User: The target is a polymerase nucleotidyl transferase domain-containing protein from Fusobacteriaceae: MNKNEILKKLKENKNIFEEYGVEKIGLFGSYAFGKETSESDIDILIKLKKDKMYKNYCKTKYFLEDLFHKDIDLITINQFEQEYKTKVARDNRDKIRKEILESVIYV

The starting design is a 77-residue minibinder: MSKKYSKKELDEIKAKMADLIINLLKLEFGEEMAKFLDHKKIIKKFAEKSDDPDELFKVVFDVAGEVVADFERYKAQ

Predicted structure:
Amino acid sequence: MNKNEILKKLKENKNIFEEYGVEKIGLFGSYAFGKETSESDIDILIKLKKDKMYKNYCKTKYFLEDLFHKDIDLITINQFEQEYKTKVARDNRDKIRKEILESVIYV
Amino acid sequence: MSKKYSKKELDEIKAKMADLIINLLKLEFGEEMAKFLDHKKIIKKFAEKSDDPDELFKVVFDVAGEVVADFERYKAQ
């Protein structure tokens, strides 16, 4: 399964993601770069509406794992938007956010 | 290549990851969960997952799921 197949399945199921409160969904990481191995997890970035965020994250993750039959690394934009009180934590957040946003392909 | 972090810096990052879980679960599960949440136990769960701070963002909700499972077992007693 490659980048194009993943993006197609994400597009086909946008209505379901919207039902789970997903406002944005994209592919990032090794699959987005075309550098995946057979052991690579699929890296997905979402933005969730604030209501029922934990429940909706779980629904989205279970749906994605069933859809692709692989482990999903599911990260939310929401976790980067919180207050990070120390410089070390902010620098770590900013580094990771930048790396993800450099590769992300939204559908 | 990840930035090399001191033990103190790693502990600060794990503490922030635990804060993310506490804020999320308090809001969604209410006061009984808020009384159940233990910041030190949650930090320990992150330490058991990885010492690489770049990987900690990937496991936030996995750790949250473990906390929710612990809470459900506590309530069933």
């Amino acid at each position: 399964m490659n980048k194009n197949e993943i993006l197609k399945k994400l597009k086909e199921n946008k209505n379901i993601f919207e039902e789970y409160g997903v406002e944005k969904i994209g592919l990032f990481g090794s699959y987005a770069f075309g550098k995946e191995t057979s052991e690579s997890d699929i890296d997905i970035l979402i933005k969730l509406k604030k209501d029922k965020m934990y429940k909706n994250y779980c629904k989205t993750k279970y749906f994605l794992e069933d859809l692709f039959h692989k482990d999903i690394d599911l990260i939310t934009i929401n976790q980067f938007e919180q207050e990070y009180k120390t410089k070390v934590a902010r620098d770590n957040r900013d580094k990771i956010r930048k790396e993800i946003l450099e590769s992300v392909i939204y559908v | 290549m990840s930035k090399k972090y001191s033990k103190k810096e790693l502990d600060e990052i794990k503490a922030k990851m635990a804060d993310l879980i506490i804020n999320l679960l308090k809001l969604e599960f209410g006061e009984e969960m808020a009384k159940f949440l233990d910041h030190k136990k949650i930090i320990k769960k992150f330490a058991e997952k990885s010492d690489d701070p770049d990987e900690l963002f990937k496991v936030v909700f996995d750790v949250a799921g473990e906390v929710v499972a612990d809470f459900e077992r506590y309530k069933a007693q």

Where do they meet?

Model: Binder helices 1 and 4 cover a mostly helical site on the target, spanning Met53 and Tyr54, a strand carrying Ile75, and the stretch from Asn78 to Ile100. All structures and binding effects here are computed rather than measured.

User: The first step is Met17Leu, where methionine grazes target Tyr84. Would it be worth keeping?

Model: No, predicted binding declines sharply, and no reliable pose emerges. So light a contact hardly explains this; perhaps branched leucine disturbs the binder's own packing.

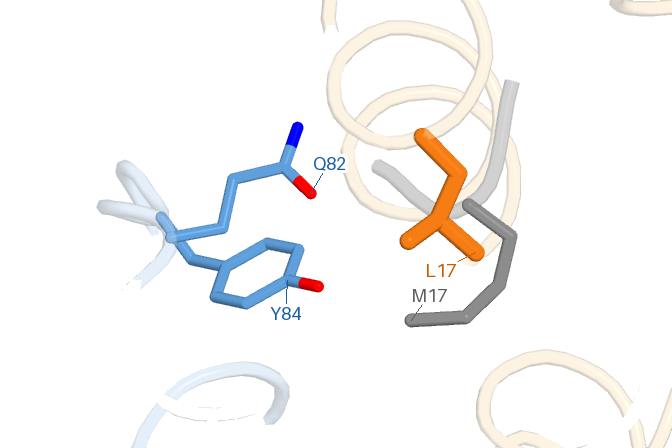
Met17Leu near target Gln82 and Tyr84, with the old side chain gray, the new one orange and target residues blue. In every panel, a dashed line is a polar contact in that particular model; the text counts only contacts that most of the models share.

User: Binder Glu28 lies against target Lys52 and Tyr54 and hydrogen-bonds to the backbone from Met53 to Lys55. What's the effect of Glu28Asn?

Model: Negative, strongly so in the prediction, with no dependable placement. Shorter, neutral asparagine probably cannot reach the backbone groups that hold the carboxylate.

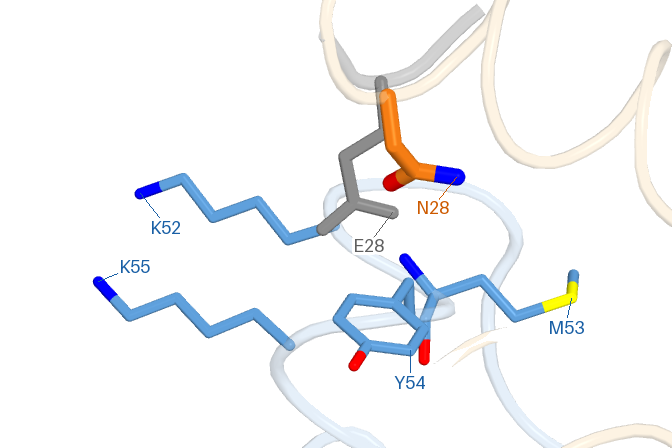
Glu28Asn overlaid on the earlier pose, beside target Lys52 through Lys55.

User: Binder Asp62 forms a salt bridge with target Lys61. Does the Asp62Gly variant hold on as well?

Model: No, it is predicted to hold on far less well, and its position is uncertain. Glycine removes the charge and may also loosen helix 4.

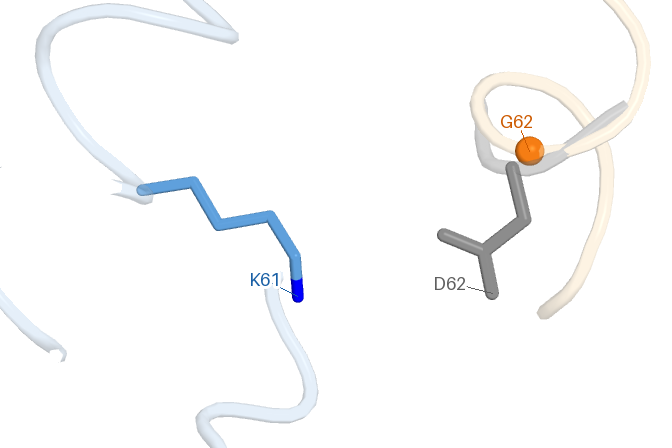
Asp62Gly beside target Lys61.

User: Tyr5Val changes a binder loop residue resting on target Val88. Is it worth adopting?

Model: No, modelled binding declines. Valine makes no steady target contact, probably for lack of reach, and binder Phe57 loses contact with target Tyr84.

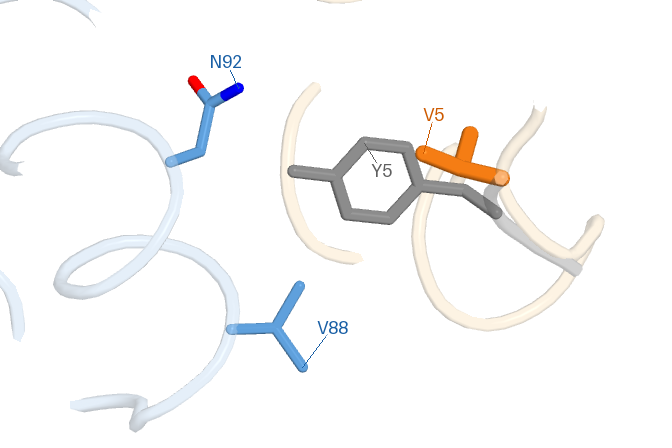
Tyr5Val with target Val88 and Asn92.

User: Binder Phe29 sits against target Tyr54. What does Phe29Met do to binding?

Model: Negative, by a large computed margin, with no clear pose. Flexible methionine may be a poor substitute for a flat ring against that tyrosine.

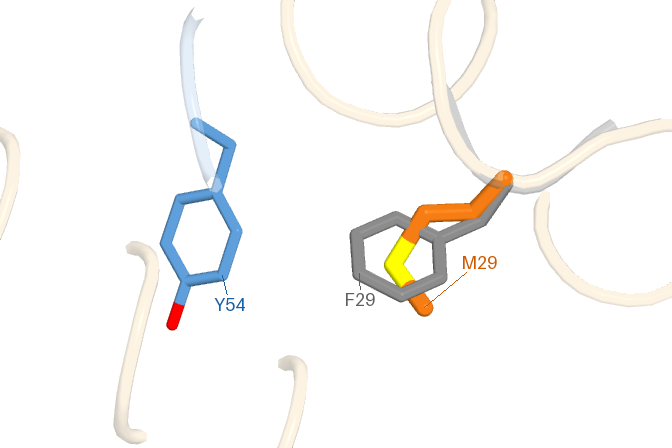
Phe29Met overlaid on the earlier pose, beside target Tyr54.

User: Binder Leu24 nestles against target Met53 and Tyr54. Does Leu24Lys preserve the hold?

Model: No, the predicted hold is much weaker, and the binder cannot be placed reliably. Burying a charge on this hydrophobic patch is probably costly.

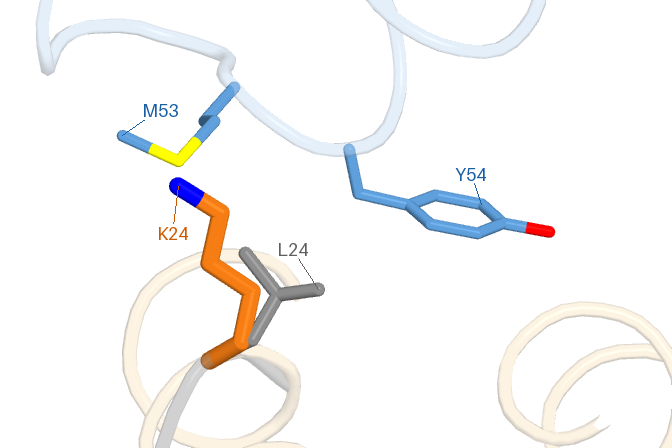
Leu24Lys overlaid on the earlier pose, near target Met53 and Tyr54.

User: Binder Leu20 touches target Gln82. Would Leu20Phe be worth keeping?

Model: Yes, predicted binding improves greatly, making this the current lead. The ring lies against target Asn78 and Gln79, and its broader face may seat helix 1 better. Binder Glu12 and Ile13 gain contacts with target Thr86 and Ala89 respectively, though some contacts elsewhere disappear.

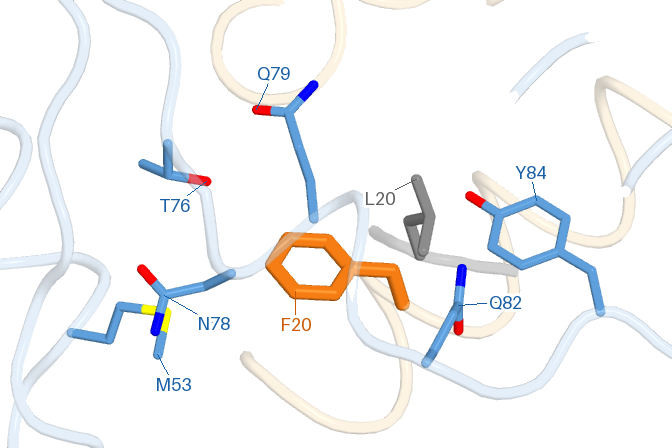
Leu20Phe among target Met53, Asn78, Gln79 and Gln82.

User: In the current lead, Met17 skims target Gln82 and Asn92, while Phe20 meets target Asn78 and Gln79. What's the effect of Met17His+Phe20Leu?

Model: Negative for predicted binding. Histidine only brushes target Gln82 and Tyr84, and leucine touches target Gln79 and Gln82. Losing the ring is a likely cause given the previous step, but histidine's share is unknown.

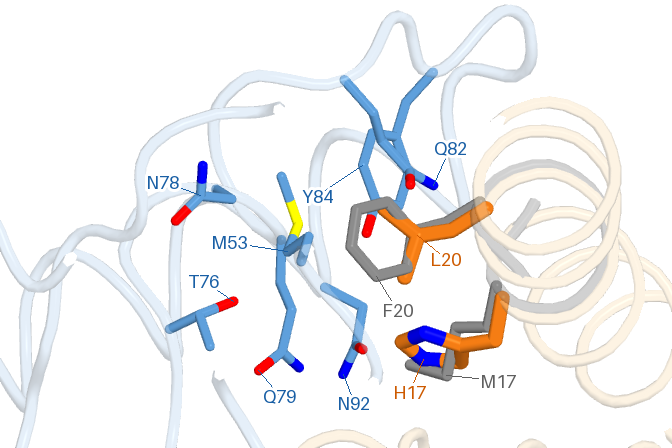
Met17His+Phe20Leu near target Asn78, Gln79, Gln82, Tyr84 and Asn92.

User: Binder Lys58 leans on target Ile75, and binder Gly65 just reaches target Tyr54. Does Lys58Asn+Gly65Ile hold on as well as the current lead?

Model: No, it is expected to hold on far less well, with no trustworthy pose. Isoleucine may crowd the target tyrosine, or asparagine may give up useful packing; the pair cannot distinguish these.

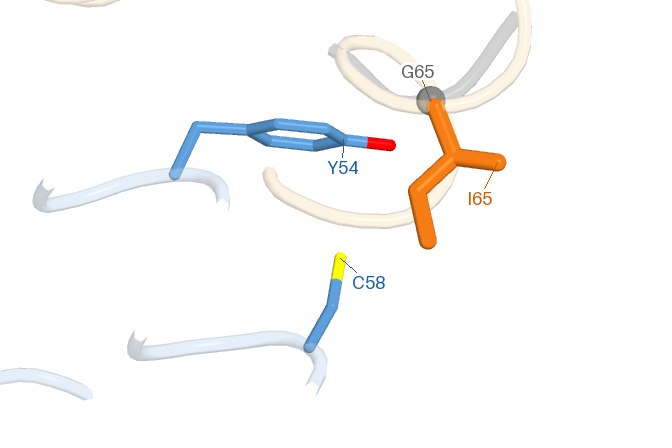
Gly65Ile overlaid on the earlier pose, near target Tyr54 and Cys58.

User: Phe29Tyr adds a hydroxyl to the binder ring beside target Tyr54. Is that worth keeping?

Model: Not especially; computed binding barely changes, so Phe29 stays. Tyrosine retains the contact and also reaches target Lys55. Alongside the methionine result, this suggests that the ring is what matters.

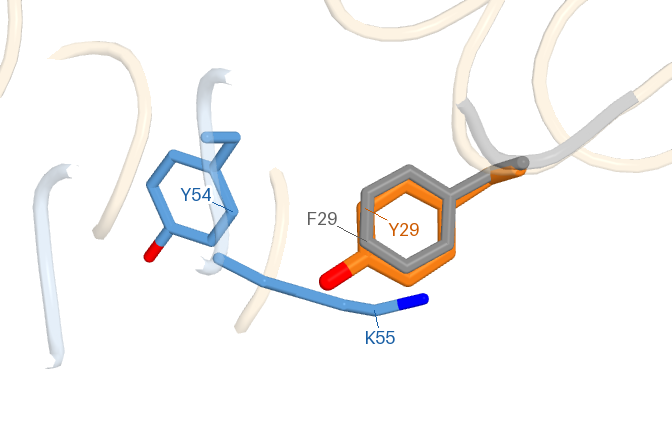
Phe29Tyr with target Tyr54 and Lys55.

User: Binder Ile13 contacts target Val88, Ala89 and Asn92, and binder Phe61 contacts target Tyr54, Tyr57 and Thr76. How does Ile13Leu+Phe61Arg fare?

Model: Negative, with a large predicted loss and no settled pose. Charged arginine probably suits that aromatic patch poorly, although leucine's different shape could contribute.

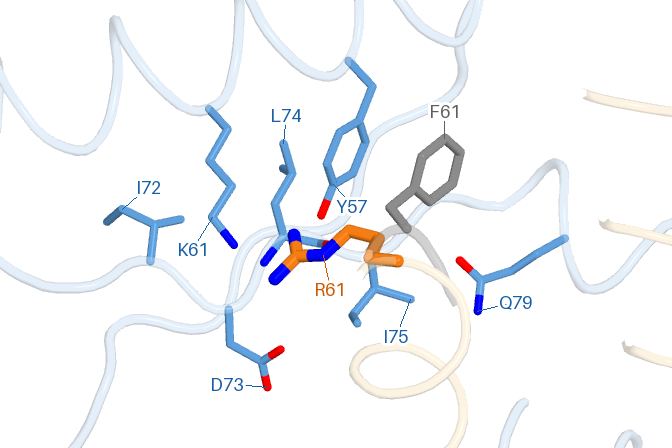
Phe61Arg overlaid on the earlier pose, near target Tyr57, Lys61, Asp73 and Ile75.

User: Binder Glu9 rests on target Val88, and binder Asp19 grazes target Gln82. Does Glu9Trp+Asp19Tyr hold on as well?

Model: No, the modelled hold is far weaker. Tryptophan covers target Val88, Ala89 and Asn92, while tyrosine still only grazes target Gln82. Elsewhere, binder Asp54 loses its salt bridge to target Lys95, and binder Phe57 leaves target Ile75 and Ile100. Added bulk on helix 1 may tilt helix 4 away.

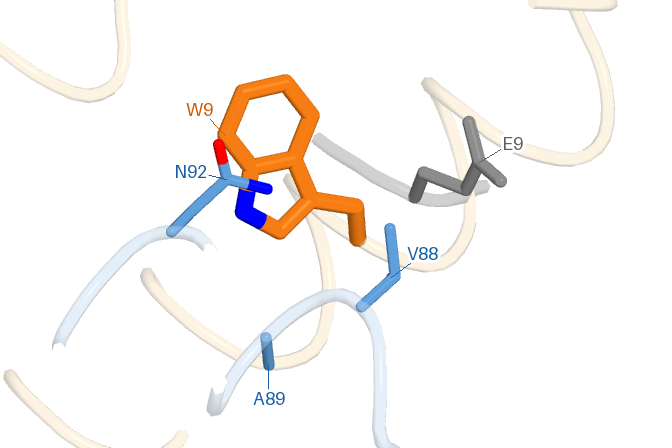
Glu9Trp with target Val88, Ala89 and Asn92.

User: Glu9Tyr+Asp19His replaces those same neighbors of target Val88 and Gln82. Would it be worth adopting?

Model: No, predicted binding falls steeply. Tyrosine hydrogen-bonds to target Asn92, and histidine scarcely meets target Gln82. The bridge to target Lys95 disappears again, and binder Tyr5 leaves target Val88. In both pairs, new local contacts seem to cost better ones elsewhere, though neither edit is isolated.

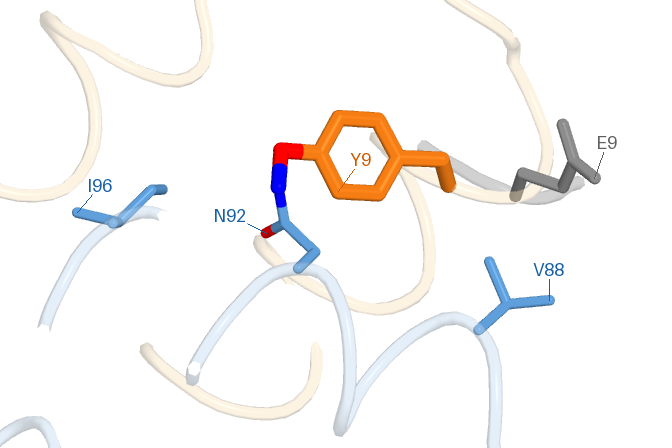
Glu9Tyr with target Val88, Asn92 and Ile96.

User: Binder Leu24 touches target Met53 and Tyr54. Binder Phe57 sits among target Ile75, Phe80, Ile96 and Ile100, with a backbone hydrogen bond to target Gln79. What's the effect of Leu24Met+Phe57Tyr?

Model: Positive for predicted binding, so both join Phe20 in the current lead. Each keeps its predecessor's contacts. Binder Phe20 gains target Met53, while binder Lys58 loses target Ile75. The fit may be snugger, but the contacts do not show which edit helps.

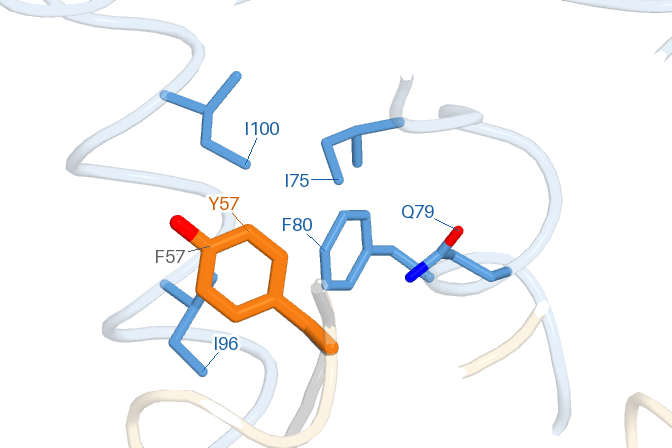
Phe57Tyr among target Ile75, Gln79, Phe80, Ile96 and Ile100.

User: Binder Tyr5 rests on target Val88, and binder Tyr57 fills that hydrophobic pocket. Does Tyr5Thr+Tyr57Met hold on as well?

Model: No, it is predicted to hold on less well. Threonine merely brushes target Asn92. Methionine keeps the backbone bond and touches target Phe80 and Ile96, but loses Ile75 and Ile100. Either missing ring could matter, and Tyr5Val already points to a cost at position 5.

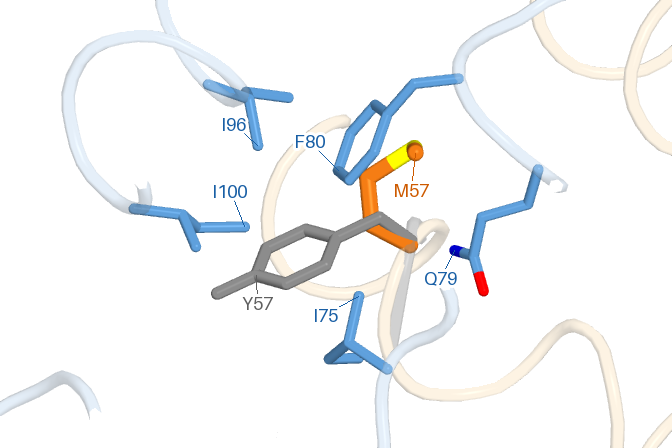
Tyr57Met among target Ile75, Gln79, Phe80, Ile96 and Ile100.

User: Binder Asp19 has only a glancing contact with target Gln82. Would Asp19Gly be worth keeping?

Model: Not especially; predicted binding is about the same, so Asp19 stays. Glycine has no steady target contact, while binder Asp54 gains a hydrogen bond to target Asn92. The side chain at 19 appears dispensable, though that does not establish room for bulk.

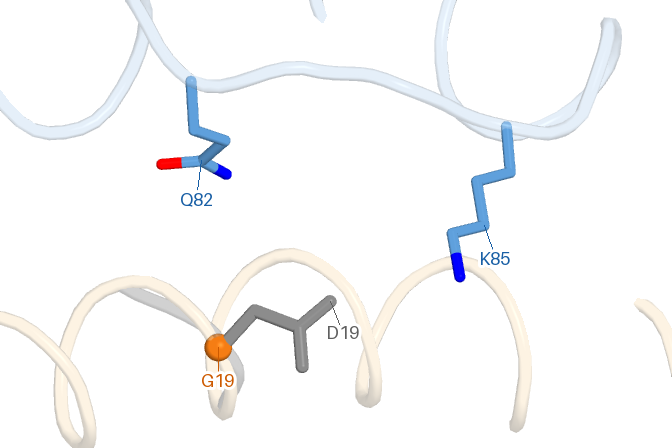
Asp19Gly near target Gln82 and Lys85.

User: Binder Phe61 lies against target Tyr54, Tyr57 and Thr76. What's the effect of Phe61Ile?

Model: Negative, as modelled. Isoleucine keeps both target tyrosines but loses Thr76, suggesting that hydrophobicity alone cannot replace the ring's reach.

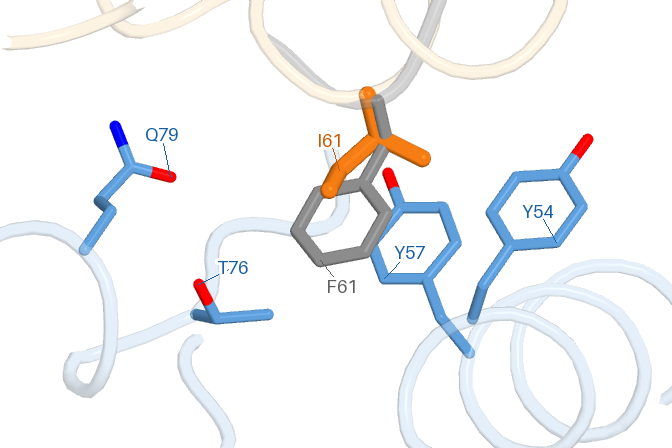
Phe61Ile with target Tyr54, Tyr57, Thr76 and Gln79.

User: Which design ranks best overall?

Model: The one carrying Leu20Phe+Leu24Met+Phe57Tyr, predicted to bind far better than the start: MSKKYSKKELDEIKAKMADFIINMLKLEFGEEMAKFLDHKKIIKKFAEKSDDPDELYKVVFDVAGEVVADFERYKAQ

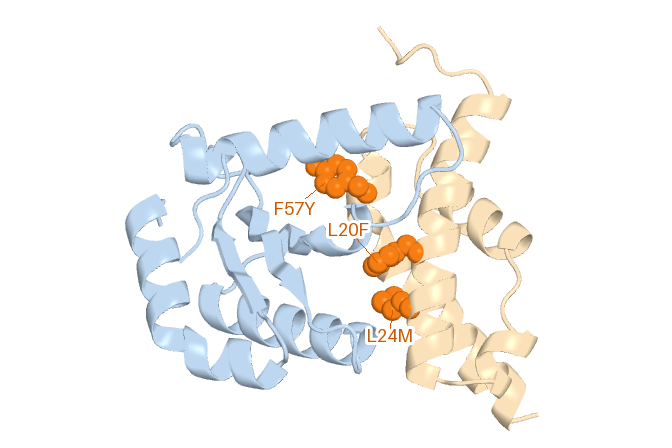
The final complex, with the target pale blue, the binder pale orange and the side chains from Leu20Phe+Leu24Met+Phe57Tyr as orange spheres.

User: What does this target want from a binder?

Model: The predictions favor hydrophobic packing around target Met53 and Tyr54, using leucine or methionine at binder position 24, an aromatic ring at 29 and phenylalanine at 61. Phenylalanine at 20, against target Asn78 and Gln79, gives the clearest gain. A ring at binder position 57 appears to suit the pocket around target Phe80, and tyrosine at 5 reaches target Val88. The favored polar anchors are binder Glu28, on the target backbone, and binder Asp62, which pairs with target Lys61 in the starting design. Binder Met17 is best retained despite its slight contact.

The predictions disfavor lysine at binder position 24, shortening the acidic anchors and trading interface rings for non-aromatic side chains. Bulk at 9 or 65 and arginine at 61 also look risky, though that evidence comes only from paired edits.